The binder covers a mostly acidic patch of acylphosphatase, a small bacterial enzyme that cleaves acyl phosphates; the chain shown may be one domain of it. The binder is a nanobody that reaches this patch with all three of its loops, CDR1, CDR2 and CDR3. Both chains are numbered sequentially from their first residue, not by an antibody scheme.

Target, acylphosphatase: MKKCVHLHIQGLVQGVGFRYFVNKSARQHYLGGWVKNLPDGRVEVMAEGEELELQEFVSAMRKGSRFSTVQNVEVEWLPATNKFNHFQIID
Binder, starting design: QVQLVESGGALVQPGGSLRLSCAASGFSVSGRLVRWYRQAPGKEREWVAGMSRSGRYISYEDSVKGRFTISRDDARNTVYLQMNSLKPEDTAVYYCNVRLRRDYWGQGTQVTVSS

Predicted starting complex, target first:
Amino acid sequence: MKKCVHLHIQGLVQGVGFRYFVNKSARQHYLGGWVKNLPDGRVEVMAEGEELELQEFVSAMRKGSRFSTVQNVEVEWLPATNKFNHFQIID
Amino acid sequence: QVQLVESGGALVQPGGSLRLSCAASGFSVSGRLVRWYRQAPGKEREWVAGMSRSGRYISYEDSVKGRFTISRDDARNTVYLQMNSLKPEDTAVYYCNVRLRRDYWGQGTQVTVSS
Repeated sequence: MKKCVHLHIQGLVQGVGFRYFVNKSARQHYLGGWVKNLPDGRVEVMAEGEELELQEFVSAMRKGSRFSTVQNVEVEWLPATNKFNHFQIID
Repeated sequence: QVQLVESGGALVQPGGSLRLSCAASGFSVSGRLVRWYRQAPGKEREWVAGMSRSGRYISYEDSVKGRFTISRDDARNTVYLQMNSLKPEDTAVYYCNVRLRRDYWGQGTQVTVSS
């Protein structure tokens, strides 16, 4: 079942390769969408794909990468849009 | 080569139980999204159950919740569907599915629930 998830990630998540980690994880789960840094220091993610893959992806975001510290992940589940063909890092 | 082979389909009476098996070869079911689908005569194939790649997340179609259980035996590289309290409307060909870069399907196994 295809769904969309909108994430806001708080912690030591900028300047540490975190967007690359997000992009790699999203591609491994066959997700479309994007990741970007926010001016307030958070990372924002939109991801769309199979719901069970998205659940694994969100779990990976909560764990974070070796060089990051994830303190909080705010999660909003949304209907699938079918608008994303790939996953990308945006600035 | 990725191969999925379902087995265990049979004729059973309403209220009965069956366990379907999906033996995989060419890849490990551990670490993959695995799903069961079914197709009744004259209908489109519909999703029944799924298990996430870690096995931590499991989801069921509403009409089978509480009656069907998906499971996985990593040592045997096999996915199961335990079907309890079977109803005539569960009559279908059941398919195992794996999502890699694309969907791979088995040949299906027939389940018939009839008096």

Three glutamates give the target's patch its character: E50 on a strand, and E53 and E56 on a helix. L52 is its greasy spot, Q55 and S59 are polar, and Q28, H29 and Y30 form a second edge. Every complex here is a computed model, and each variant is ranked by how good its modelled interface looks, not by a measurement.

In the starting design, binder L33 (CDR1) rests against target E50, L52 and E53, and R35 beside it forms a salt bridge with E50. CDR2 does most of the rest. S52 and S54 hydrogen-bond to E56, R53 pairs with E53 and also reaches Q28, H29 and E56, R56 hydrogen-bonds to S59, and Y57 covers Q55 and E56. From CDR3, the backbone of L100 hydrogen-bonds to Y30.

### Trial 1: M51L/Y57F

This variant makes two swaps in CDR2, M51L and Y57F. It scores level with the running best, here the starting design, which stays in place. M51 has only a marginal contact with target L52, and L51 keeps it. Y57 lies over Q55 and E56; F57 does the same and also touches S59. The likely reason for the tie is that both swaps preserve character, greasy for greasy and aromatic for aromatic, so the tyrosine's hydroxyl seems to matter little here.

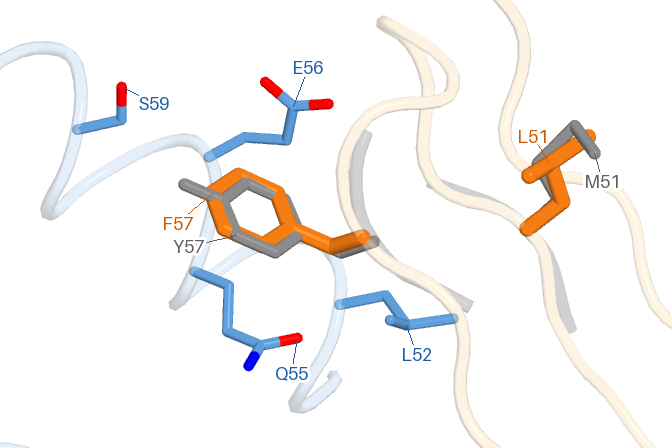
Close-up of M51L/Y57F near target L52, Q55, E56 and S59, with the old side chains gray, the new ones orange and the target's residues blue. Dashes in these pictures mark polar contacts in a single prediction; a bond that most other predictions lack is treated as absent in the text.

### Trial 2: G50F

The single swap G50F, at the start of CDR2, scores far below the running best and is not carried forward. G50 has no side chain and makes only a slight contact with target L52. With phenylalanine there, the model no longer settles on a trustworthy placement of the binder, so there are no new contacts to read. Size is the natural suspect: a large ring now has to fit where there was only a hydrogen.

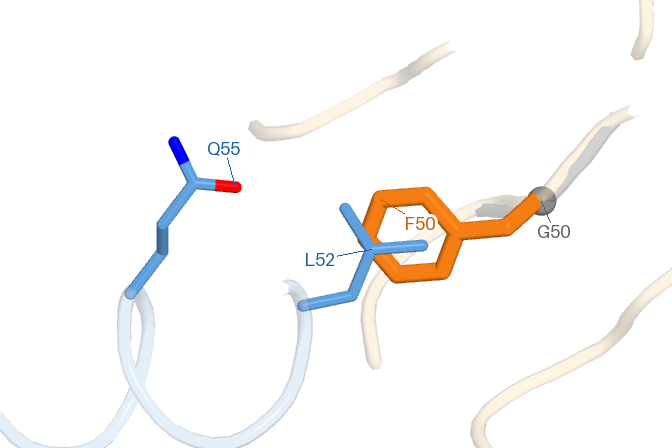
Close-up of G50F, laid onto the earlier design's pose, near target L52 and Q55.

### Trial 3: R53Q/L100G

Here R53Q in CDR2 is joined by L100G in CDR3. The pair scores above the running best and becomes the new one, so Q53 and G100 are carried forward. R53 had a salt bridge with target E53 and a hydrogen bond to the backbone of Q28. Q53 gives up both, but hydrogen-bonds to H29 and still rests against H29 and E56. G100 loses the backbone hydrogen bond to Y30 and keeps only a light touch there. Meanwhile the neighboring R99 picks up a salt bridge with E53, so that glutamate's charge is still answered, which may be why losing R53 is tolerated. The two swaps came together, and this result cannot divide the gain between them.

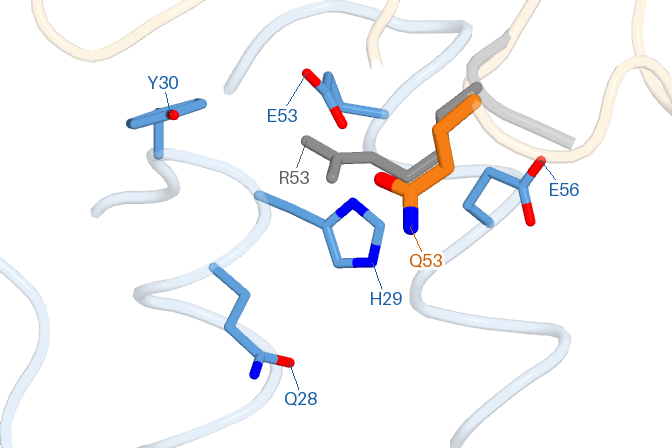
Close-up of R53Q near target Q28, H29, Y30, E53 and E56.

### Trial 4: R35K

R35K, in CDR1, exchanges one positive side chain for another. The variant scores level with the running best, which keeps its arginine. K35 forms the same modelled salt bridge with target E50 that R35 did, and the backbone of Q53 gains a hydrogen bond to E56. Keeping the positive charge opposite E50 probably explains the tie.

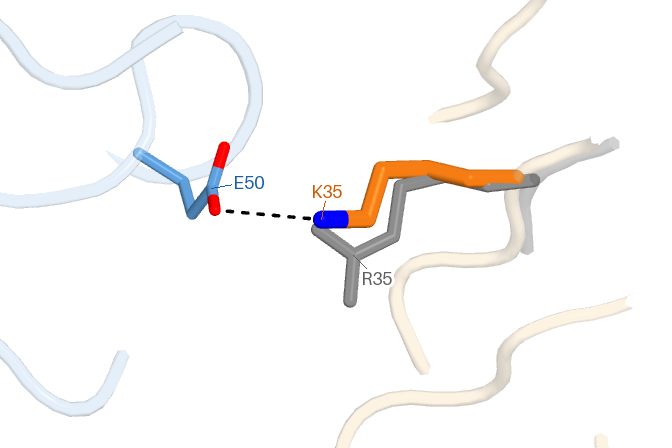
Close-up of R35K near target E50.

### Trial 5: R99K

R99K makes the same kind of exchange in CDR3, and this variant scores above the running best. K99 is carried forward alongside Q53 and G100. R99 had a salt bridge with target E53 and lay against Y30. K99 drops the salt bridge, stays against Y30 and adds contact with E50. Q53 rearranges too: it now hydrogen-bonds to E53 and to the backbone of Q28, and trades its packing on E56 for packing on E53. One reading is that the lysine leaves E53 to Q53 while keeping a positive charge in an acidic neighborhood. Since charge is unchanged by the swap, the benefit must lie in shape or placement, and the contacts only hint at how.

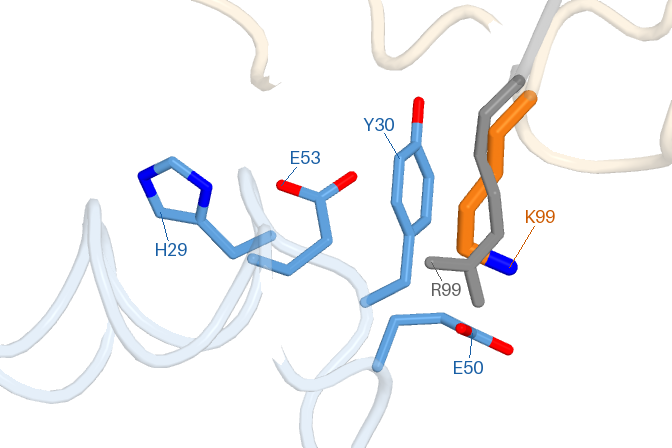
Close-up of R99K near target H29, Y30, E50 and E53.

### Trial 6: R101S

R101S, also in CDR3, replaces a long charged side chain with a short polar one. It scores level with the running best, which does not change. R101 only grazes target Y30, and S101 does likewise. A side chain that contributes so little in the model can probably be shortened at little cost, and its positive charge does not appear to be needed at this spot.

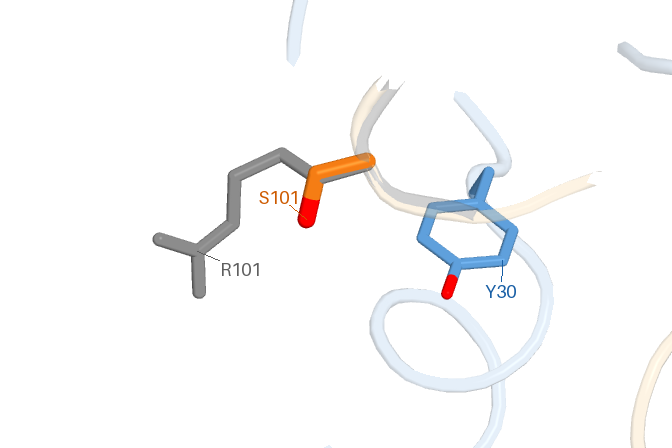
Close-up of R101S near target Y30.

### Trial 7: Q53R

Q53R puts arginine back at position 53, now with K99 and G100 in place. The variant scores level with the running best, which retains Q53. R53 recovers its salt bridge with target E53 and its packing on E56, and keeps its hydrogen bonds to H29 and the backbone of Q28. In exchange, the hydrogen bond to E53 and the backbone hydrogen bond to E56 disappear. The charged contact and the polar ones seem to be roughly worth each other. This also tempers the reading of R53Q/L100G: in the present CDR3 setting, glutamine holds no clear advantage over arginine.

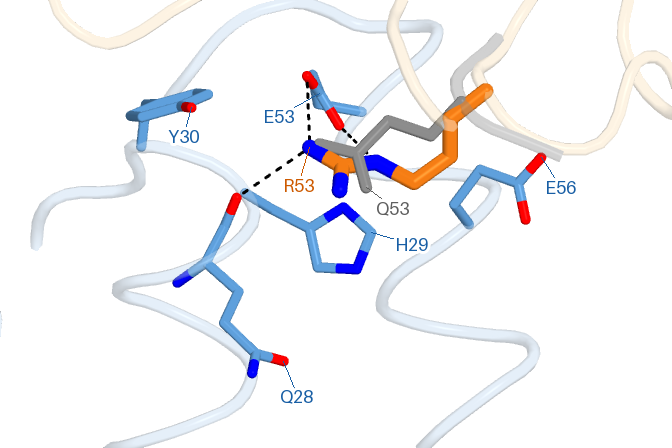
Close-up of Q53R near target Q28, H29, Y30, E53 and E56.

### Trial 8: G50V/M51F

Two neighboring CDR2 residues change in this variant, G50V and M51F. It scores far below the running best and is dropped. Both original residues touch target L52 only lightly, yet with the two swaps the predicted docking is no longer reliable. Added bulk at position 50 is a plausible cause, as with G50F, but M51F enlarges a side chain too, and the pair does not show how much each contributes.

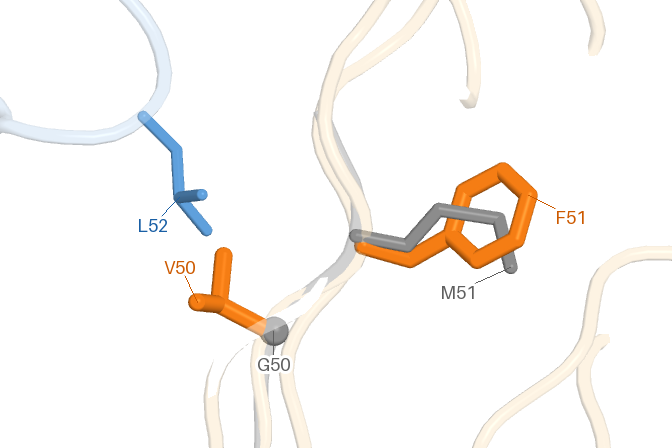
Close-up of G50V/M51F, laid onto the earlier design's pose, near target L52.

### Trial 9: G55Q

G55Q adds a long polar side chain to a glycine in the CDR2 turn. This variant scores below the running best, which stands. Q55 of the binder makes no more of target E56 than G55 did, a slight contact in each case. The losses fall on its neighbors: S52 no longer rests against L52, and Q53 gives up its hydrogen bond to the backbone of Q28 and its contact with H29. The glutamine probably costs the loop some of its fit without earning a contact of its own.

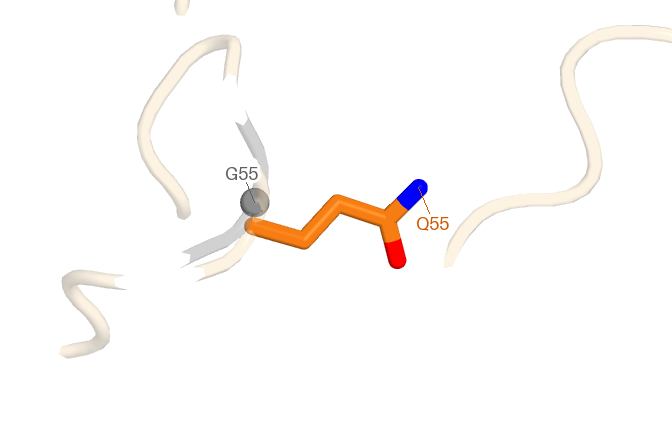
Close-up of G55Q, with no target residue near enough to be drawn.

### Trial 10: G50Y/G55S

Both CDR2 glycines gain side chains here, through G50Y and G55S. The variant scores far below the running best, and neither swap is kept. The model finds no dependable placement, so the former light contacts with target L52 and E56 have nothing to be compared with. A bulky tyrosine at position 50 fits the pattern of G50F, where a large ring alone did comparable damage. Whether S55 adds to the harm is left open.

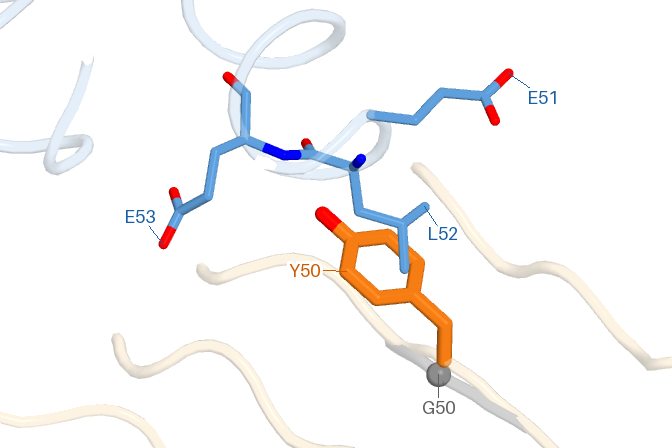
Close-up of G50Y, laid onto the earlier design's pose, near target E51, L52 and E53.

### Trial 11: R35H

R35H replaces the CDR1 arginine with histidine. The variant scores below the running best, so R35 remains. The salt bridge with target E50 is gone, and H35 only brushes E50 and L52. K99 swings to E50 and forms a salt bridge there, but leaves Y30 to do so, while Q53 loses its contact with H29. Histidine is shorter than arginine and usually mostly uncharged, which likely explains the loss, given that lysine held the same position without penalty.

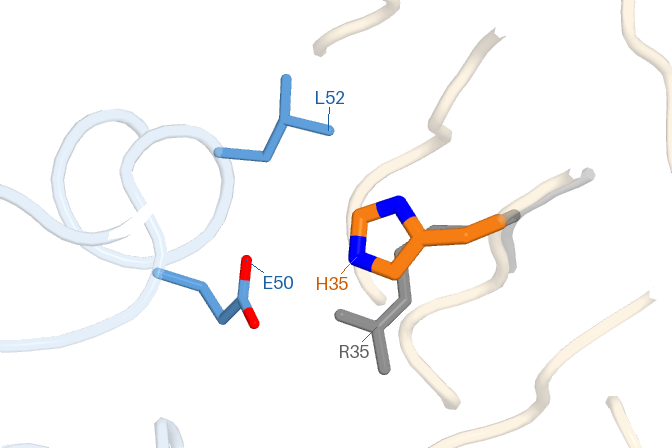
Close-up of R35H near target E50 and L52.

### Trial 12: S52H/G55N

S52H and G55N both enlarge side chains in CDR2. Together they score far below the running best and are set aside. S52 is a compact residue that hydrogen-bonds to target E56 and rests against L52 and E56; in the variant, the binder's position can no longer be trusted. The larger histidine may not fit where serine did, but asparagine replaces a glycine at the same time, so the fault cannot be assigned.

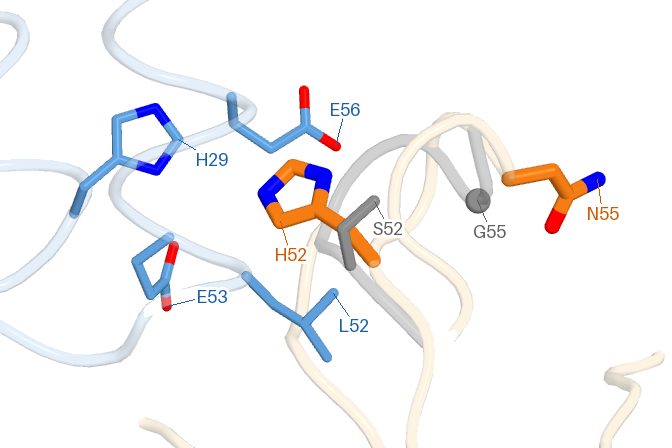
Close-up of S52H/G55N, laid onto the earlier design's pose, near target H29, L52, E53 and E56.

### Trial 13: G55R

G55R places a long, positively charged side chain in the CDR2 turn. It scores far below the running best, which is unchanged. Despite the glutamates nearby, R55 finds no lasting contact with the target. S52 again comes away from L52, and Q53 loses its hydrogen bonds to E53 and the backbone of Q28, gaining only some packing on E56. As with G55Q, the side chain's size appears to disturb the loop, and here a favorable charge does not make up for it.

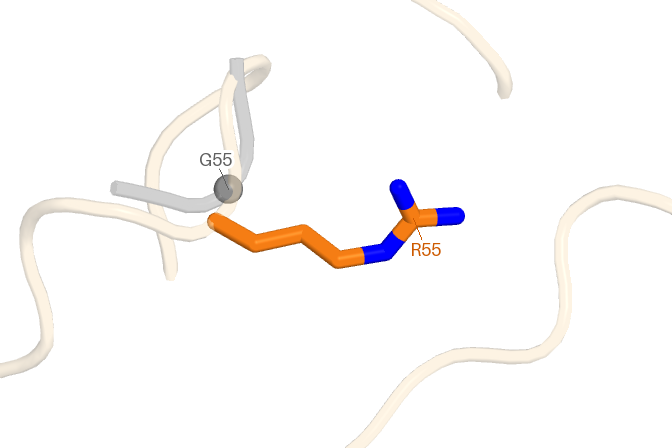
Close-up of G55R, with no target residue near enough to be drawn.

### Trial 14: G50L/Y57M

This variant combines G50L with Y57M, both in CDR2. It scores far below the running best and goes no further. Y57 had covered target Q55 and E56, but with both swaps the prediction offers no pose firm enough to say what replaces that. Bulk at position 50 and the loss of an aromatic ring at 57 are each reasonable suspects, and the result does not separate them.

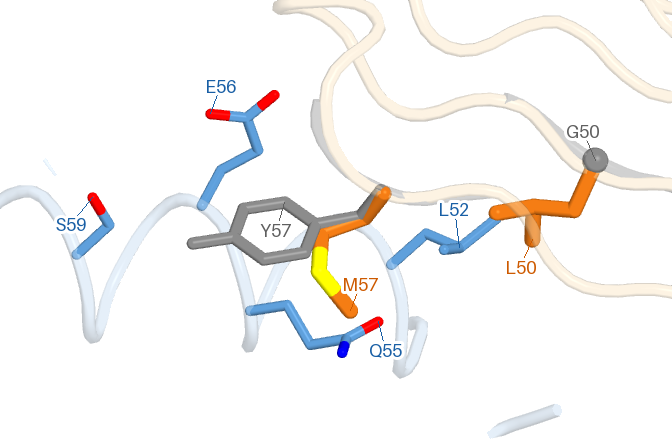
Close-up of G50L/Y57M, laid onto the earlier design's pose, near target L52, Q55, E56 and S59.

### Trial 15: S59Y

S59Y exchanges a small polar residue late in CDR2 for a large aromatic one. The variant scores level with the running best, and S59 stays. Y59 touches target L52 as faintly as S59 did. The binder's W47 newly reaches M1 and L52, yet this extra contact brings no predicted gain. Position 59 seems to lie where size is neither punished nor used.

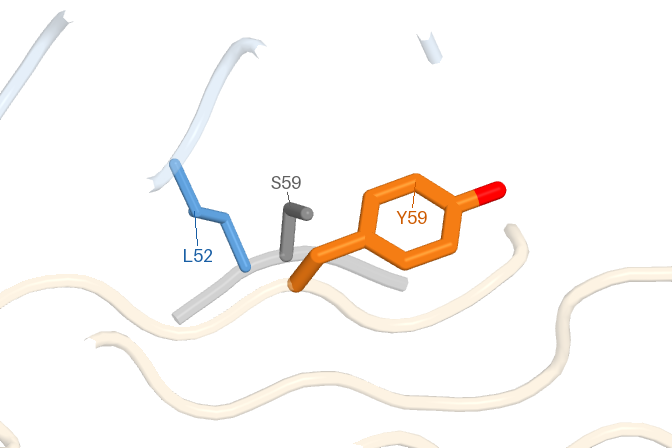
Close-up of S59Y near target L52.

### Trial 16: Y57V

Y57V takes the aromatic ring away from position 57 and leaves a small greasy side chain. It scores far below the running best, which keeps Y57. On paper V57 does well: it still touches target Q55 and E56 and adds L52. Elsewhere, Q53 loses its contact with H29, and its backbone hydrogen bond moves from E56 to E53. Those shifts look modest beside so large a drop, so the missing ring is the likelier cause, in keeping with the tie for M51L/Y57F, which kept one.

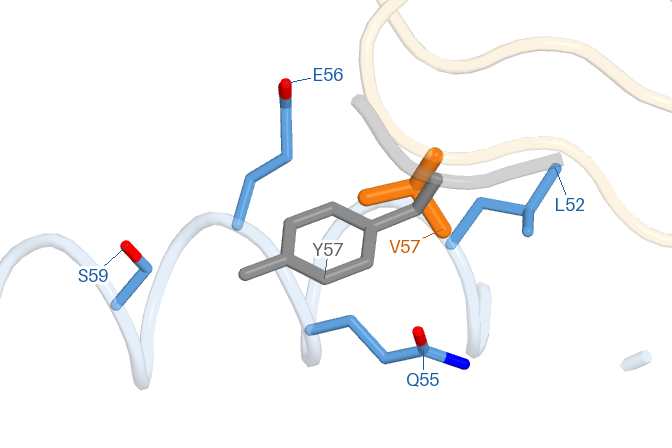
Close-up of Y57V near target L52, Q55, E56 and S59.

### Trial 17: G50T

G50T adds a fairly small, polar side chain at position 50. Even so, the variant scores far below the running best and is not adopted. T50 makes fuller contact with target L52 than the glycine did, and Y57 now reaches L52 as well, but L33 loses its hold on that same leucine. The new side chain may be crowding L33 out, which would mean that even modest bulk is too much here.

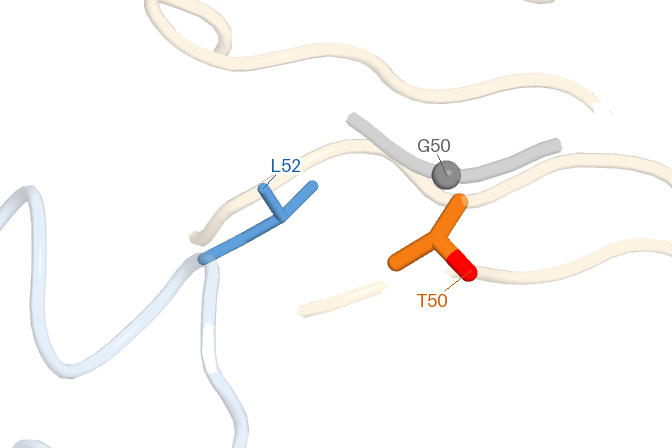
Close-up of G50T near target L52.

### Trial 18: L33V/I58M

L33V in CDR1 is paired with I58M in CDR2, each trading one greasy side chain for another. The variant scores far below the running best, and both original residues remain. L33 lies against target E50, L52 and E53, while I58 has only a faint contact with L52; once both change, the modelled placement becomes unreliable. The shorter valine might fill the space around L52 less well, but I58M could be at fault too.

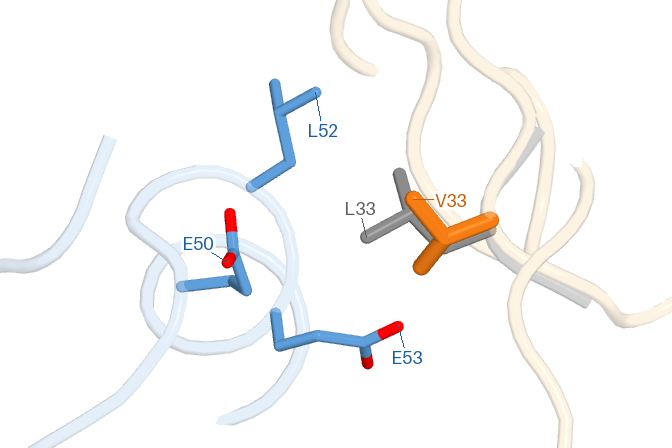
Close-up of L33V near target E50, L52 and E53.

### Trial 19: Y57R

Y57R replaces the tyrosine with a long, positively charged side chain. It scores far below the running best, which holds. R57 rests against the same target residues as Y57, Q55 and E56, but forms no salt bridge with E56. L33 loses its contacts with L52 and E53, and Q53 lets go of H29. Here too the absent aromatic ring is the simplest explanation, and positive charge does not stand in for it.

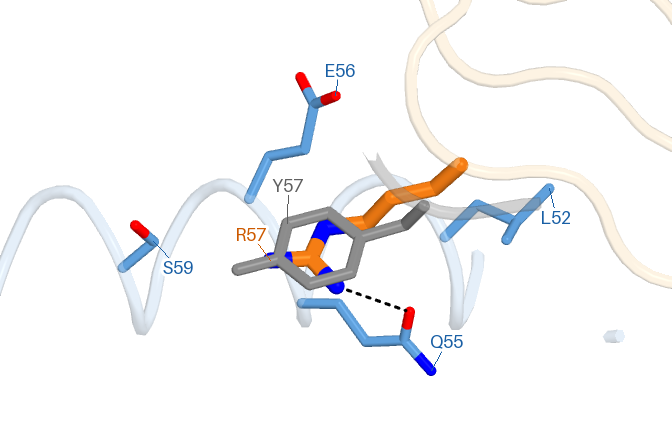
Close-up of Y57R near target L52, Q55, E56 and S59.

### The final design

The overall best is the variant reached with R99K. It differs from the starting design by R53Q, R99K and L100G, and it scores far above it, though the modelled interface earns only moderate confidence.

Final design: QVQLVESGGALVQPGGSLRLSCAASGFSVSGRLVRWYRQAPGKEREWVAGMSQSGRYISYEDSVKGRFTISRDDARNTVYLQMNSLKPEDTAVYYCNVKGRRDYWGQGTQVTVSS

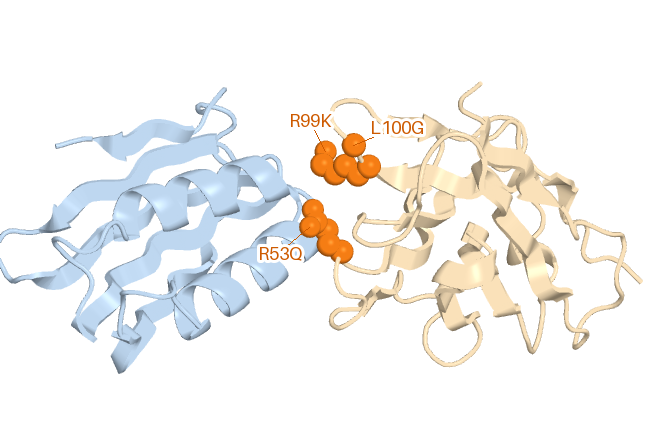
The whole final complex, target pale blue and binder pale orange, with the side chains that differ from the start as orange spheres.

### What this target wants from a binder

The predictions favor a positive charge facing E50. At position 35 arginine and lysine serve equally, while histidine falls short. At 99 lysine is preferred to arginine, the only other residue tried. Not every positive charge counts, since R101 can become serine without a predicted cost.

They favor an aromatic side chain at position 57, over Q55 and E56. Phenylalanine, tried alongside M51L, holds level with tyrosine, whereas valine and arginine each fall far behind on their own. Contact with Q55 and E56 is therefore not enough by itself.

They favor glycine at positions 50 and 55. At 50, phenylalanine and threonine each fail alone, and every paired variant with a larger residue there fails as well. At 55, glutamine costs something and arginine much more; serine and asparagine were seen only beside other swaps, so their own effect is unknown.

Position 53 calls for a side chain that can engage H29, E53 and the backbone of Q28. Glutamine and arginine both do so, and rank alike once K99 and G100 are present. G100 arrived together with Q53, so its own share of the gain remains uncertain.

L33 against L52 and S52 beside E56 are best left alone for now: each was changed only in a pair that scored far lower, which is a reason for caution rather than proof. Position 59 tolerates tyrosine but gains nothing from it. Above all, the predictions advise against adding bulk to the CDR2 glycines in the hope of more contact, because new touches there come at the expense of better ones nearby.